Shaping a nanobody for a pentapeptide repeat protein

A surface that mixes charged and nonpolar groups poses a double problem: a binder must cover the greasy patches without leaving nearby charges stripped of water and unpaired. The site studied here, on a pentapeptide repeat-containing protein from a Myxococcales bacterium, was such a surface, formed mostly by loops. Every structure and binding effect described here was predicted by computation, not measured.

The target sequence, possibly one domain of the protein: MPRTRFTGATLERCRMTDANLQQADLHRATLREIDLRGADLRGADLRGAELAGVDLRCADLRGARLEGLRASDLAIMGARIQPEQRQLLSAAGISEEDLELTAPVR

The starting nanobody: QVQLQESGGGLVQPGGSLRLSCAASGDISRLLMAGWYRQAPGHQRELVAVKMSDDITKYTESVKGRFTISRDNARKMVYLQMNSLKPEDTAVYYCNALIRHRSRRLVYSEDYWGQGTQVTVSS

Numbering runs sequentially along each chain, with no antibody scheme. Target residues are always identified as such; all others belong to the nanobody. At the start, the CDR3 loop faced target R15, D18, R37 and R57, while CDR1 and CDR2 covered target C58, M77 and L101. Each design was built from, and compared with, the best so far, called the reference.

Design 1 was S53D+K58R+R100E. S53 had grazed target R80, and K58 had hydrogen-bonded to the backbone of target E100 while resting against target L101. R100 had formed a salt bridge with target D18 and a hydrogen bond to the backbone of target G38. Predicted affinity decreased sharply, and no reliable binding pose emerged. Glutamate facing target D18 probably brought repulsion, though the other swaps may have contributed.

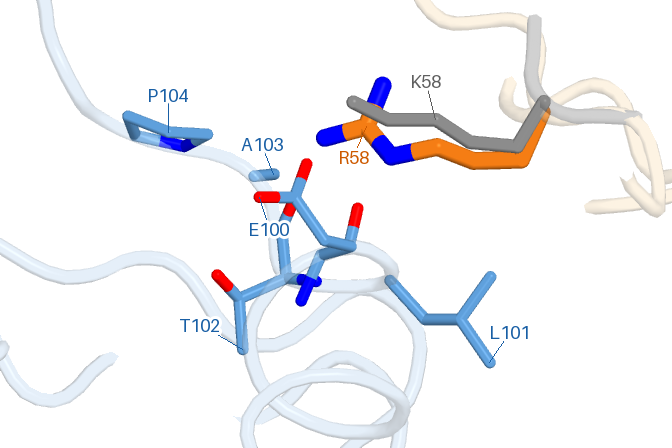
K58R is overlaid on the reference pose near target E100 and L101, with the old side chain gray, the new one orange and target residues blue. Here and below, any dashes link polar atoms that lie close in one sampled model; a bond that most other predictions lack is treated as absent in the text.

Design 2 was M52I+V107R+S109T. M52 had rested against target G78 and V107 against target D18, while S109 had hydrogen-bonded to target R15 and D18. The design ranked better and became the reference. I52 and R107 kept their predecessors' partners, and T109 added packing against target T17 and R37, although L47 lost touch with target M77. Threonine's extra methyl group plausibly improved the fit while preserving the hydroxyl.

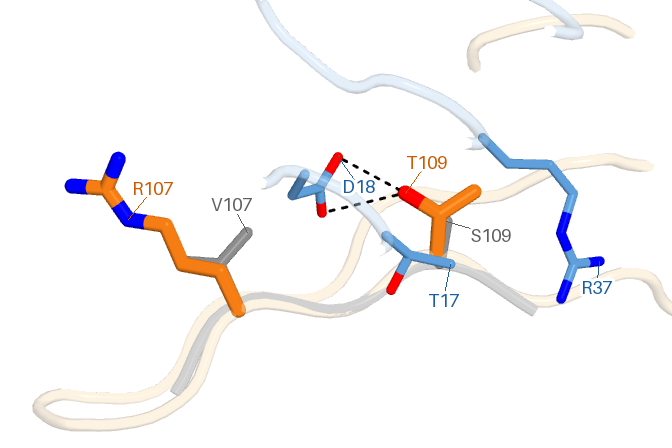
S109T and V107R are shown with target T17, D18 and R37.

Design 3 was H101Y+R107K+T109S. H101 had no stable partner, R107 had leaned on target D18, and T109 had fitted against target T17 and R37. These swaps were expected to hurt badly. Serine kept the hydrogen bond to target D18 but lost the packing, lysine only brushed that aspartate, and L32 and R100 also lost contacts. Smaller side chains at 107 and 109 may have loosened the wider interface.

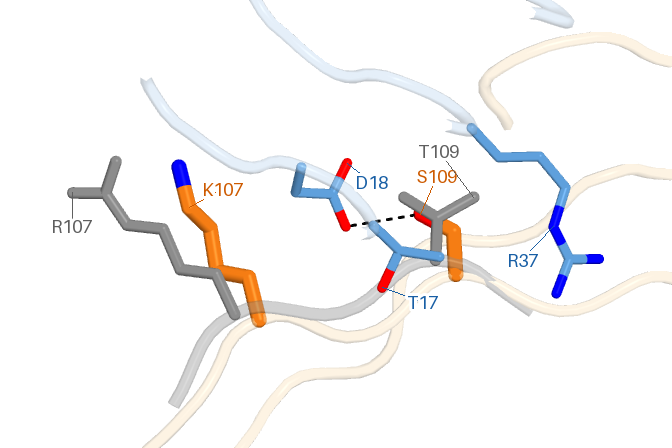
T109S and R107K appear beside target T17, D18 and R37.

Design 4 was L32K+L98V+D111T. Both leucines had touched target C58, and D111 had formed salt bridges with target R37 and R57. The design ranked far worse and could not be placed with confidence. Removing an acid and adding a lysine near these arginines probably spoiled the charge match, while valine offered less reach than leucine.

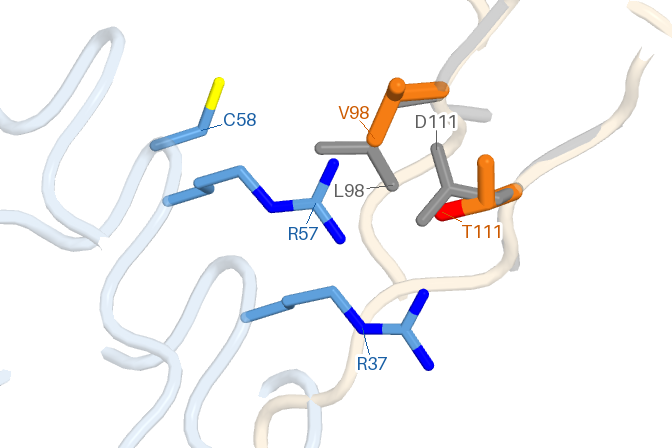
D111T and L98V are overlaid on the reference pose near target R37, R57 and C58.

Design 5 was T57E+K58V+T109S. T57 had no lasting contact, K58 had met target E100 and L101, and T109 had packed against target T17 and R37. Predicted affinity decreased steeply, leaving the pose uncertain. Valine cannot supply lysine's side-chain hydrogen bond and serine lacks threonine's methyl, so both ends of the interface may have suffered.

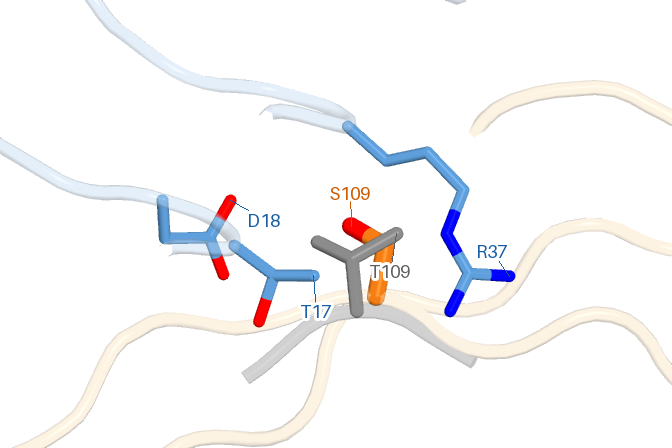
T109S is overlaid on the reference pose beside target T17, D18 and R37.

Design 6 was H101P+E110K. H101 had no regular partner, whereas E110 had paired with target R15. This design ranked worse. Neither new residue held a contact, and T109 lost its backbone hydrogen bond to target R15. Reversing a charge opposite an arginine was a likely cause, although proline could also have bent the loop.

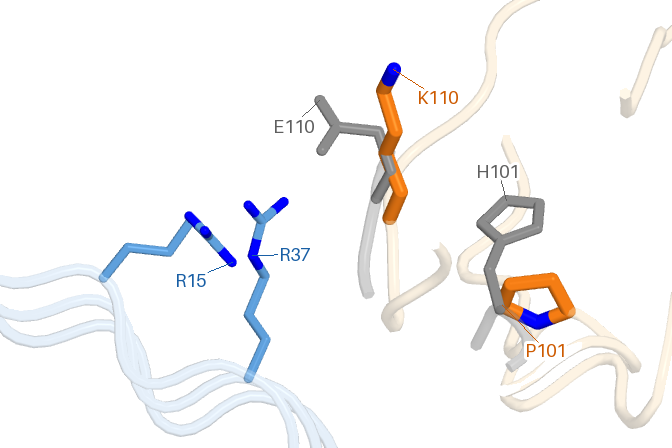
E110K and H101P are shown with target R15 and R37.

Design 7 was D54L+R100I+D111P. D54, originally paired with target R80, had no stable contact in the reference. R100 had engaged target D18 and G38, and D111 target R37 and R57. The combination was expected to hurt severely, and it gave no dependable pose. Neither isoleucine nor proline can form salt bridges, so the target's charges probably went unanswered.

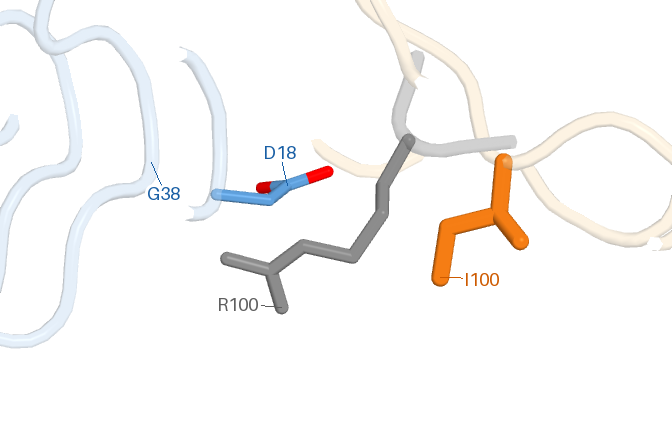
R100I is overlaid on the reference pose near target D18 and G38.

Design 8 was M33L+L98P+Y108L. M33 had covered target C58 and M77, L98 had touched target C58, and Y108 had made a backbone hydrogen bond to target D18. The design ranked far worse, with no trustworthy pose. Proline, which lacks a backbone amide hydrogen, may have distorted the base of CDR3, but its effect was not isolated.

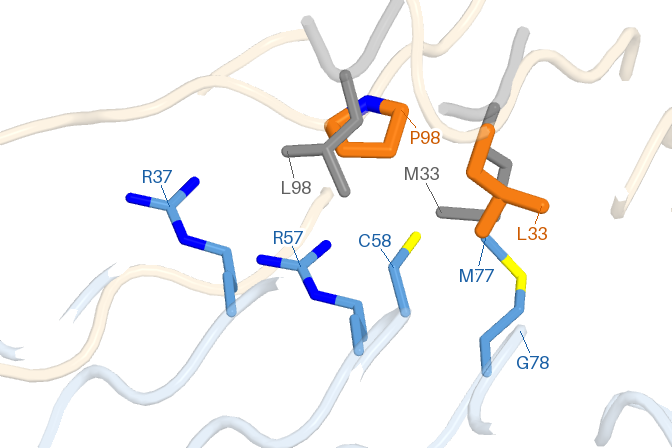
M33L and L98P appear with target R57, C58 and M77.

Design 9 was T109N+D111E. T109 had packed and hydrogen-bonded around target T17, and D111 had bridged target R37 and R57. Predicted affinity decreased greatly. N109 retained only the hydrogen bond to target D18, E111 paired only with target R57, and R100 lost some of its contacts. Since glutamate preserved the charge, side-chain length and shape apparently mattered here too.

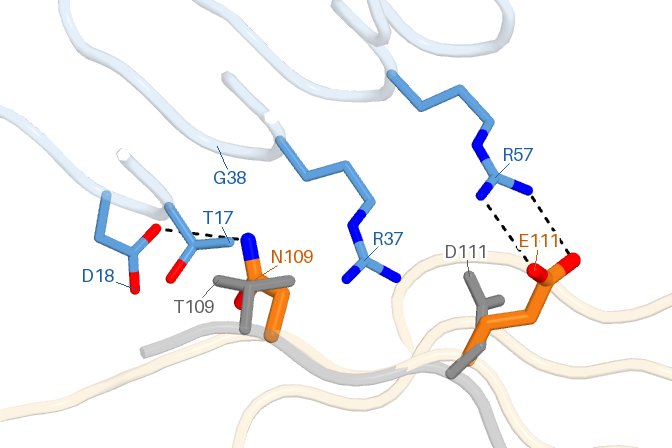
T109N and D111E are shown among target T17, D18, R37 and R57.

Design 10 was D54Y+R100S. D54 had no persistent partner, while R100 had paired with target D18 and hydrogen-bonded to target G38. Predicted affinity was essentially unchanged, and the reference stayed. Y54 found no steady contact, but S100 hydrogen-bonded to target D18. The salt bridge therefore seemed dispensable when a neutral donor could still serve the aspartate.

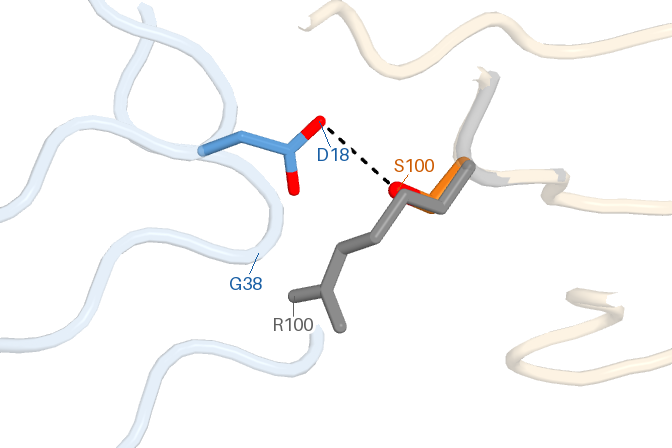
R100S is shown with target D18 and G38.

Design 11 was L32T+D54P+K58H. L32 had rested on target C58, D54 had no stable contact, and K58 had reached target E100 and L101. It ranked far worse, and its placement was unreliable. Threonine offers less nonpolar surface, histidine has less reach, and proline restricts the backbone; any of these could have been responsible.

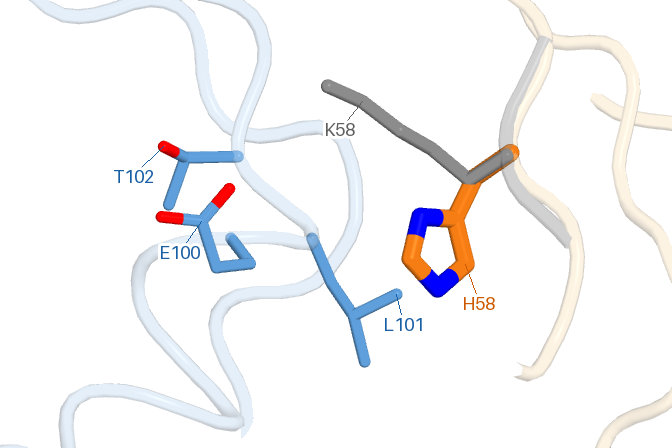
K58H is overlaid on the reference pose beside target E100, L101 and T102.

Design 12 was S29N+M33L. S29 had no regular partner, and M33 had lain against target C58 and M77. Predicted affinity increased, and both swaps entered the reference. L33 kept the same partners, while N29 made no steady contact. Elsewhere, K58 gained a salt bridge with target E100 and I52 left target G78. The less flexible leucine may have suited the sulfur-containing patch, which suggested that design 8 had suffered from its other swaps.

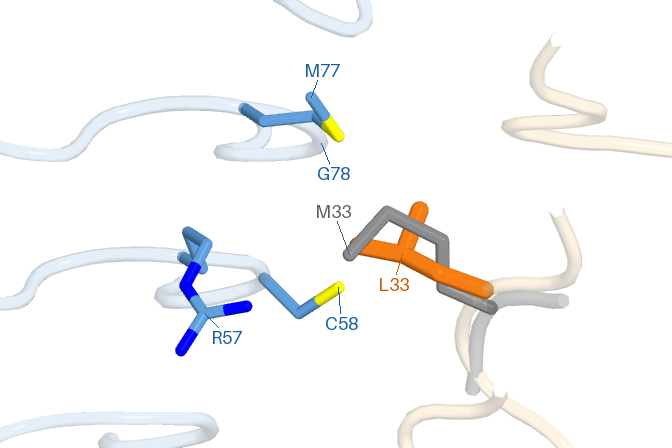
M33L appears beside target C58 and M77.

Design 13 was L33S+I52F+R107T. L33 had covered target C58 and M77, I52 had come to rest on target L101, and R107 had touched target D18. The swaps were expected to hurt greatly, and no convincing pose was found. Serine probably left the nonpolar patch poorly covered, and phenylalanine may have crowded its neighbors.

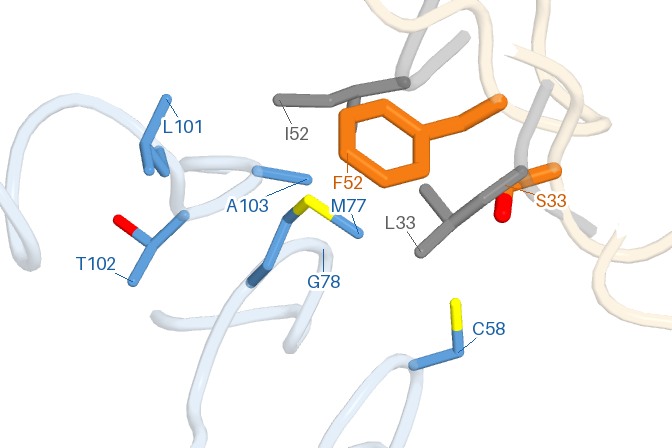
I52F and L33S are shown with target C58, M77 and L101.

Design 14 was L98E+Y108F. L98 had contacted target C58, while Y108 had only skimmed target R15, T17 and D18. Predicted affinity decreased sharply, with the pose left unresolved. Tyrosine lost only a hydroxyl, so the likelier cause was the cost of burying a carboxylate at 98, even with target arginines nearby.

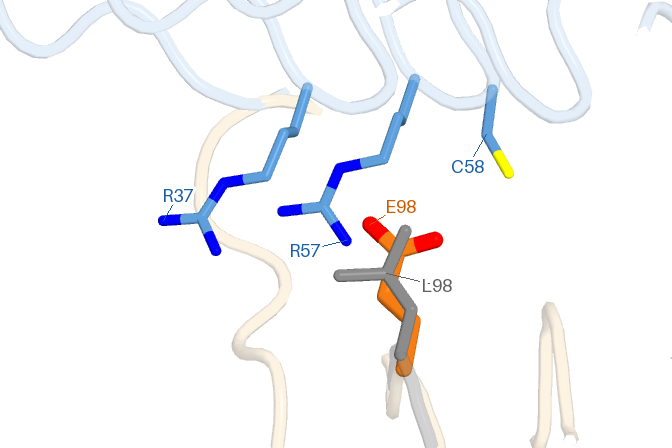
L98E is overlaid on the reference pose near target R37, R57 and C58.

Design 15 was V50T+Y108L+T109G. V50 had packed against target M77, and Y108 had made only glancing contact. T109 had hydrogen-bonded to target R15 and D18 and leaned on target R37. The design ranked far worse and lacked a credible pose. Glycine removed the side chain at 109, and threonine brought a hydroxyl to a nonpolar contact; both were plausible costs.

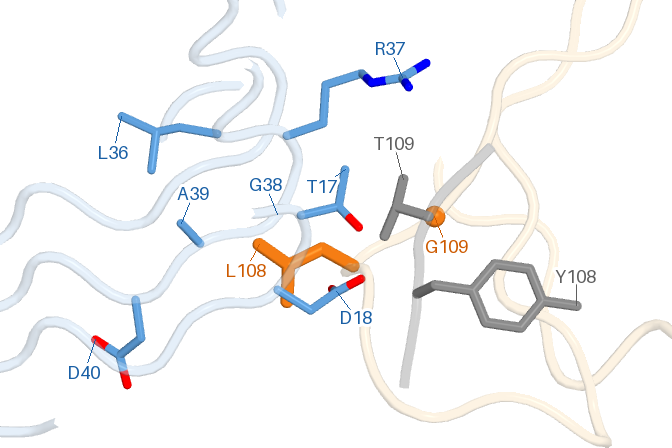
T109G and Y108L are overlaid on the reference pose near target T17, D18 and R37.

Design 16 was A34S+R102V+T109I. Neither A34 nor R102 had a stable partner, while T109 had engaged target R15, D18 and R37. The swaps were expected to help, and this design became the reference. I109 packed against target T17, D18 and R37, making a backbone hydrogen bond to the last. R107 gained a salt bridge with target D18, L98 shifted from target C58 to target R57, and R100 released target G38. Packing and charge pairing may have made up for the lost hydroxyl, but the gain could not be assigned to one swap.

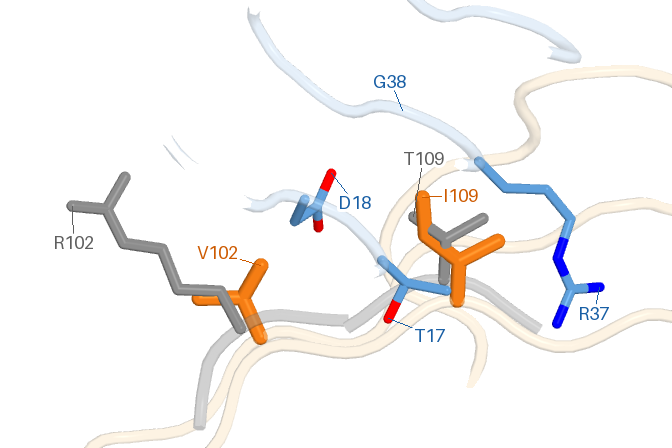
T109I and R102V are shown with target T17, D18, R37 and G38.

Design 17 was R30I+I109T. R30 had no lasting contact, and I109 had lain across target T17, D18 and R37. The design ranked about the same, so the reference was kept. Threonine restored hydrogen bonds to target R15 and D18, L98 and R100 resumed their earlier contacts, and R107 lost its salt bridge. The two arrangements appeared to be of similar worth.

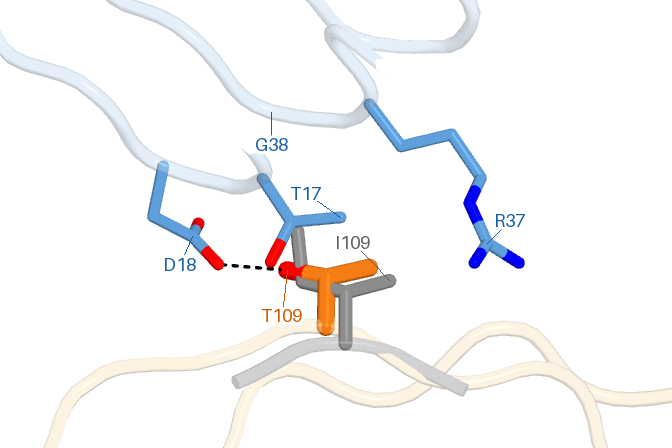
I109T appears beside target T17, D18, R37 and G38.

Design 18 was L31V+L106G+I109T. Neither leucine had touched the target consistently, while I109 had covered target T17, D18 and R37. Predicted affinity held about level, and the reference again stayed. The contacts rearranged as in design 17. Together, these results hinted that A34S or R102V had contributed to design 16, although direct contacts did not explain how.

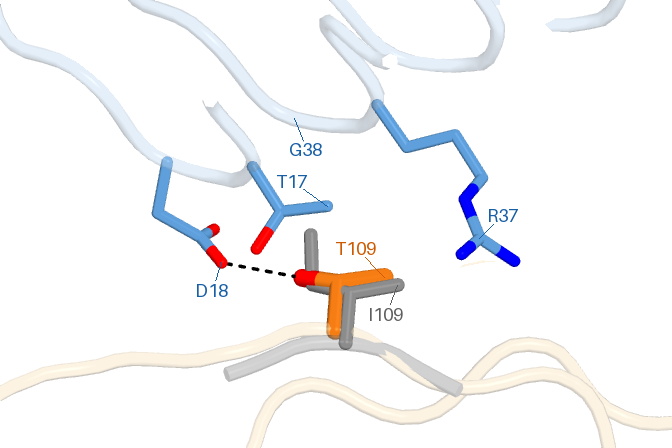
I109T is shown in this design with target T17, D18, R37 and G38.

Design 16 was the best overall and ranked far better than the starting nanobody. It carried S29N+M33L+A34S+M52I+R102V+V107R+S109I, and its interface was predicted with confidence.

Its sequence: QVQLQESGGGLVQPGGSLRLSCAASGDINRLLLSGWYRQAPGHQRELVAVKISDDITKYTESVKGRFTISRDNARKMVYLQMNSLKPEDTAVYYCNALIRHVSRRLRYIEDYWGQGTQVTVSS

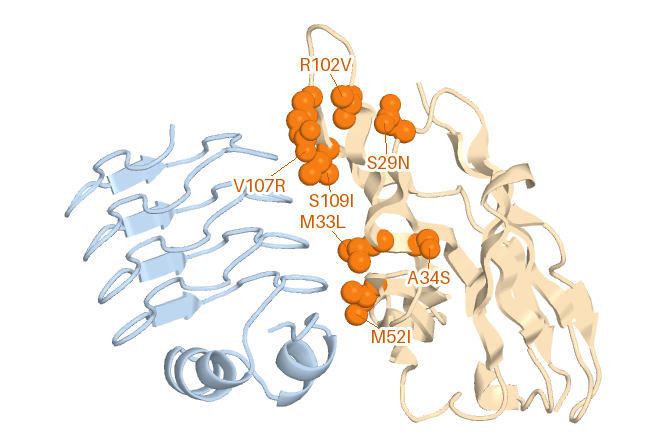
The whole complex is shown with the target pale blue, the nanobody pale orange and side chains changed from the start as orange spheres.

For this target, the predictions favored a nonpolar patch flanked by matched charges. Leucines at 32 and 33 covered target C58, L33 and V50 met target M77, and L98 lay along target R57. L47, I52 and I56 extended the packing to target L101 and A103, beside a lysine at 58 that reached the backbone of target E100. In CDR3, the favored arrangement placed glutamate at 110 opposite target R15 and aspartate at 111 opposite target R37 and R57. Arginines at 100 and 107 paired with target D18, though serine appeared sufficient at 100. Position 109 did best with a beta-branched side chain, either threonine or isoleucine.

The predictions disfavored designs that set like charges face to face, put polar groups into the nonpolar patch, introduced prolines into the binding loops, or replaced K58 or D111, even with similar residues. Because the swaps came in groups, these warnings apply more firmly to the combinations than to any single residue.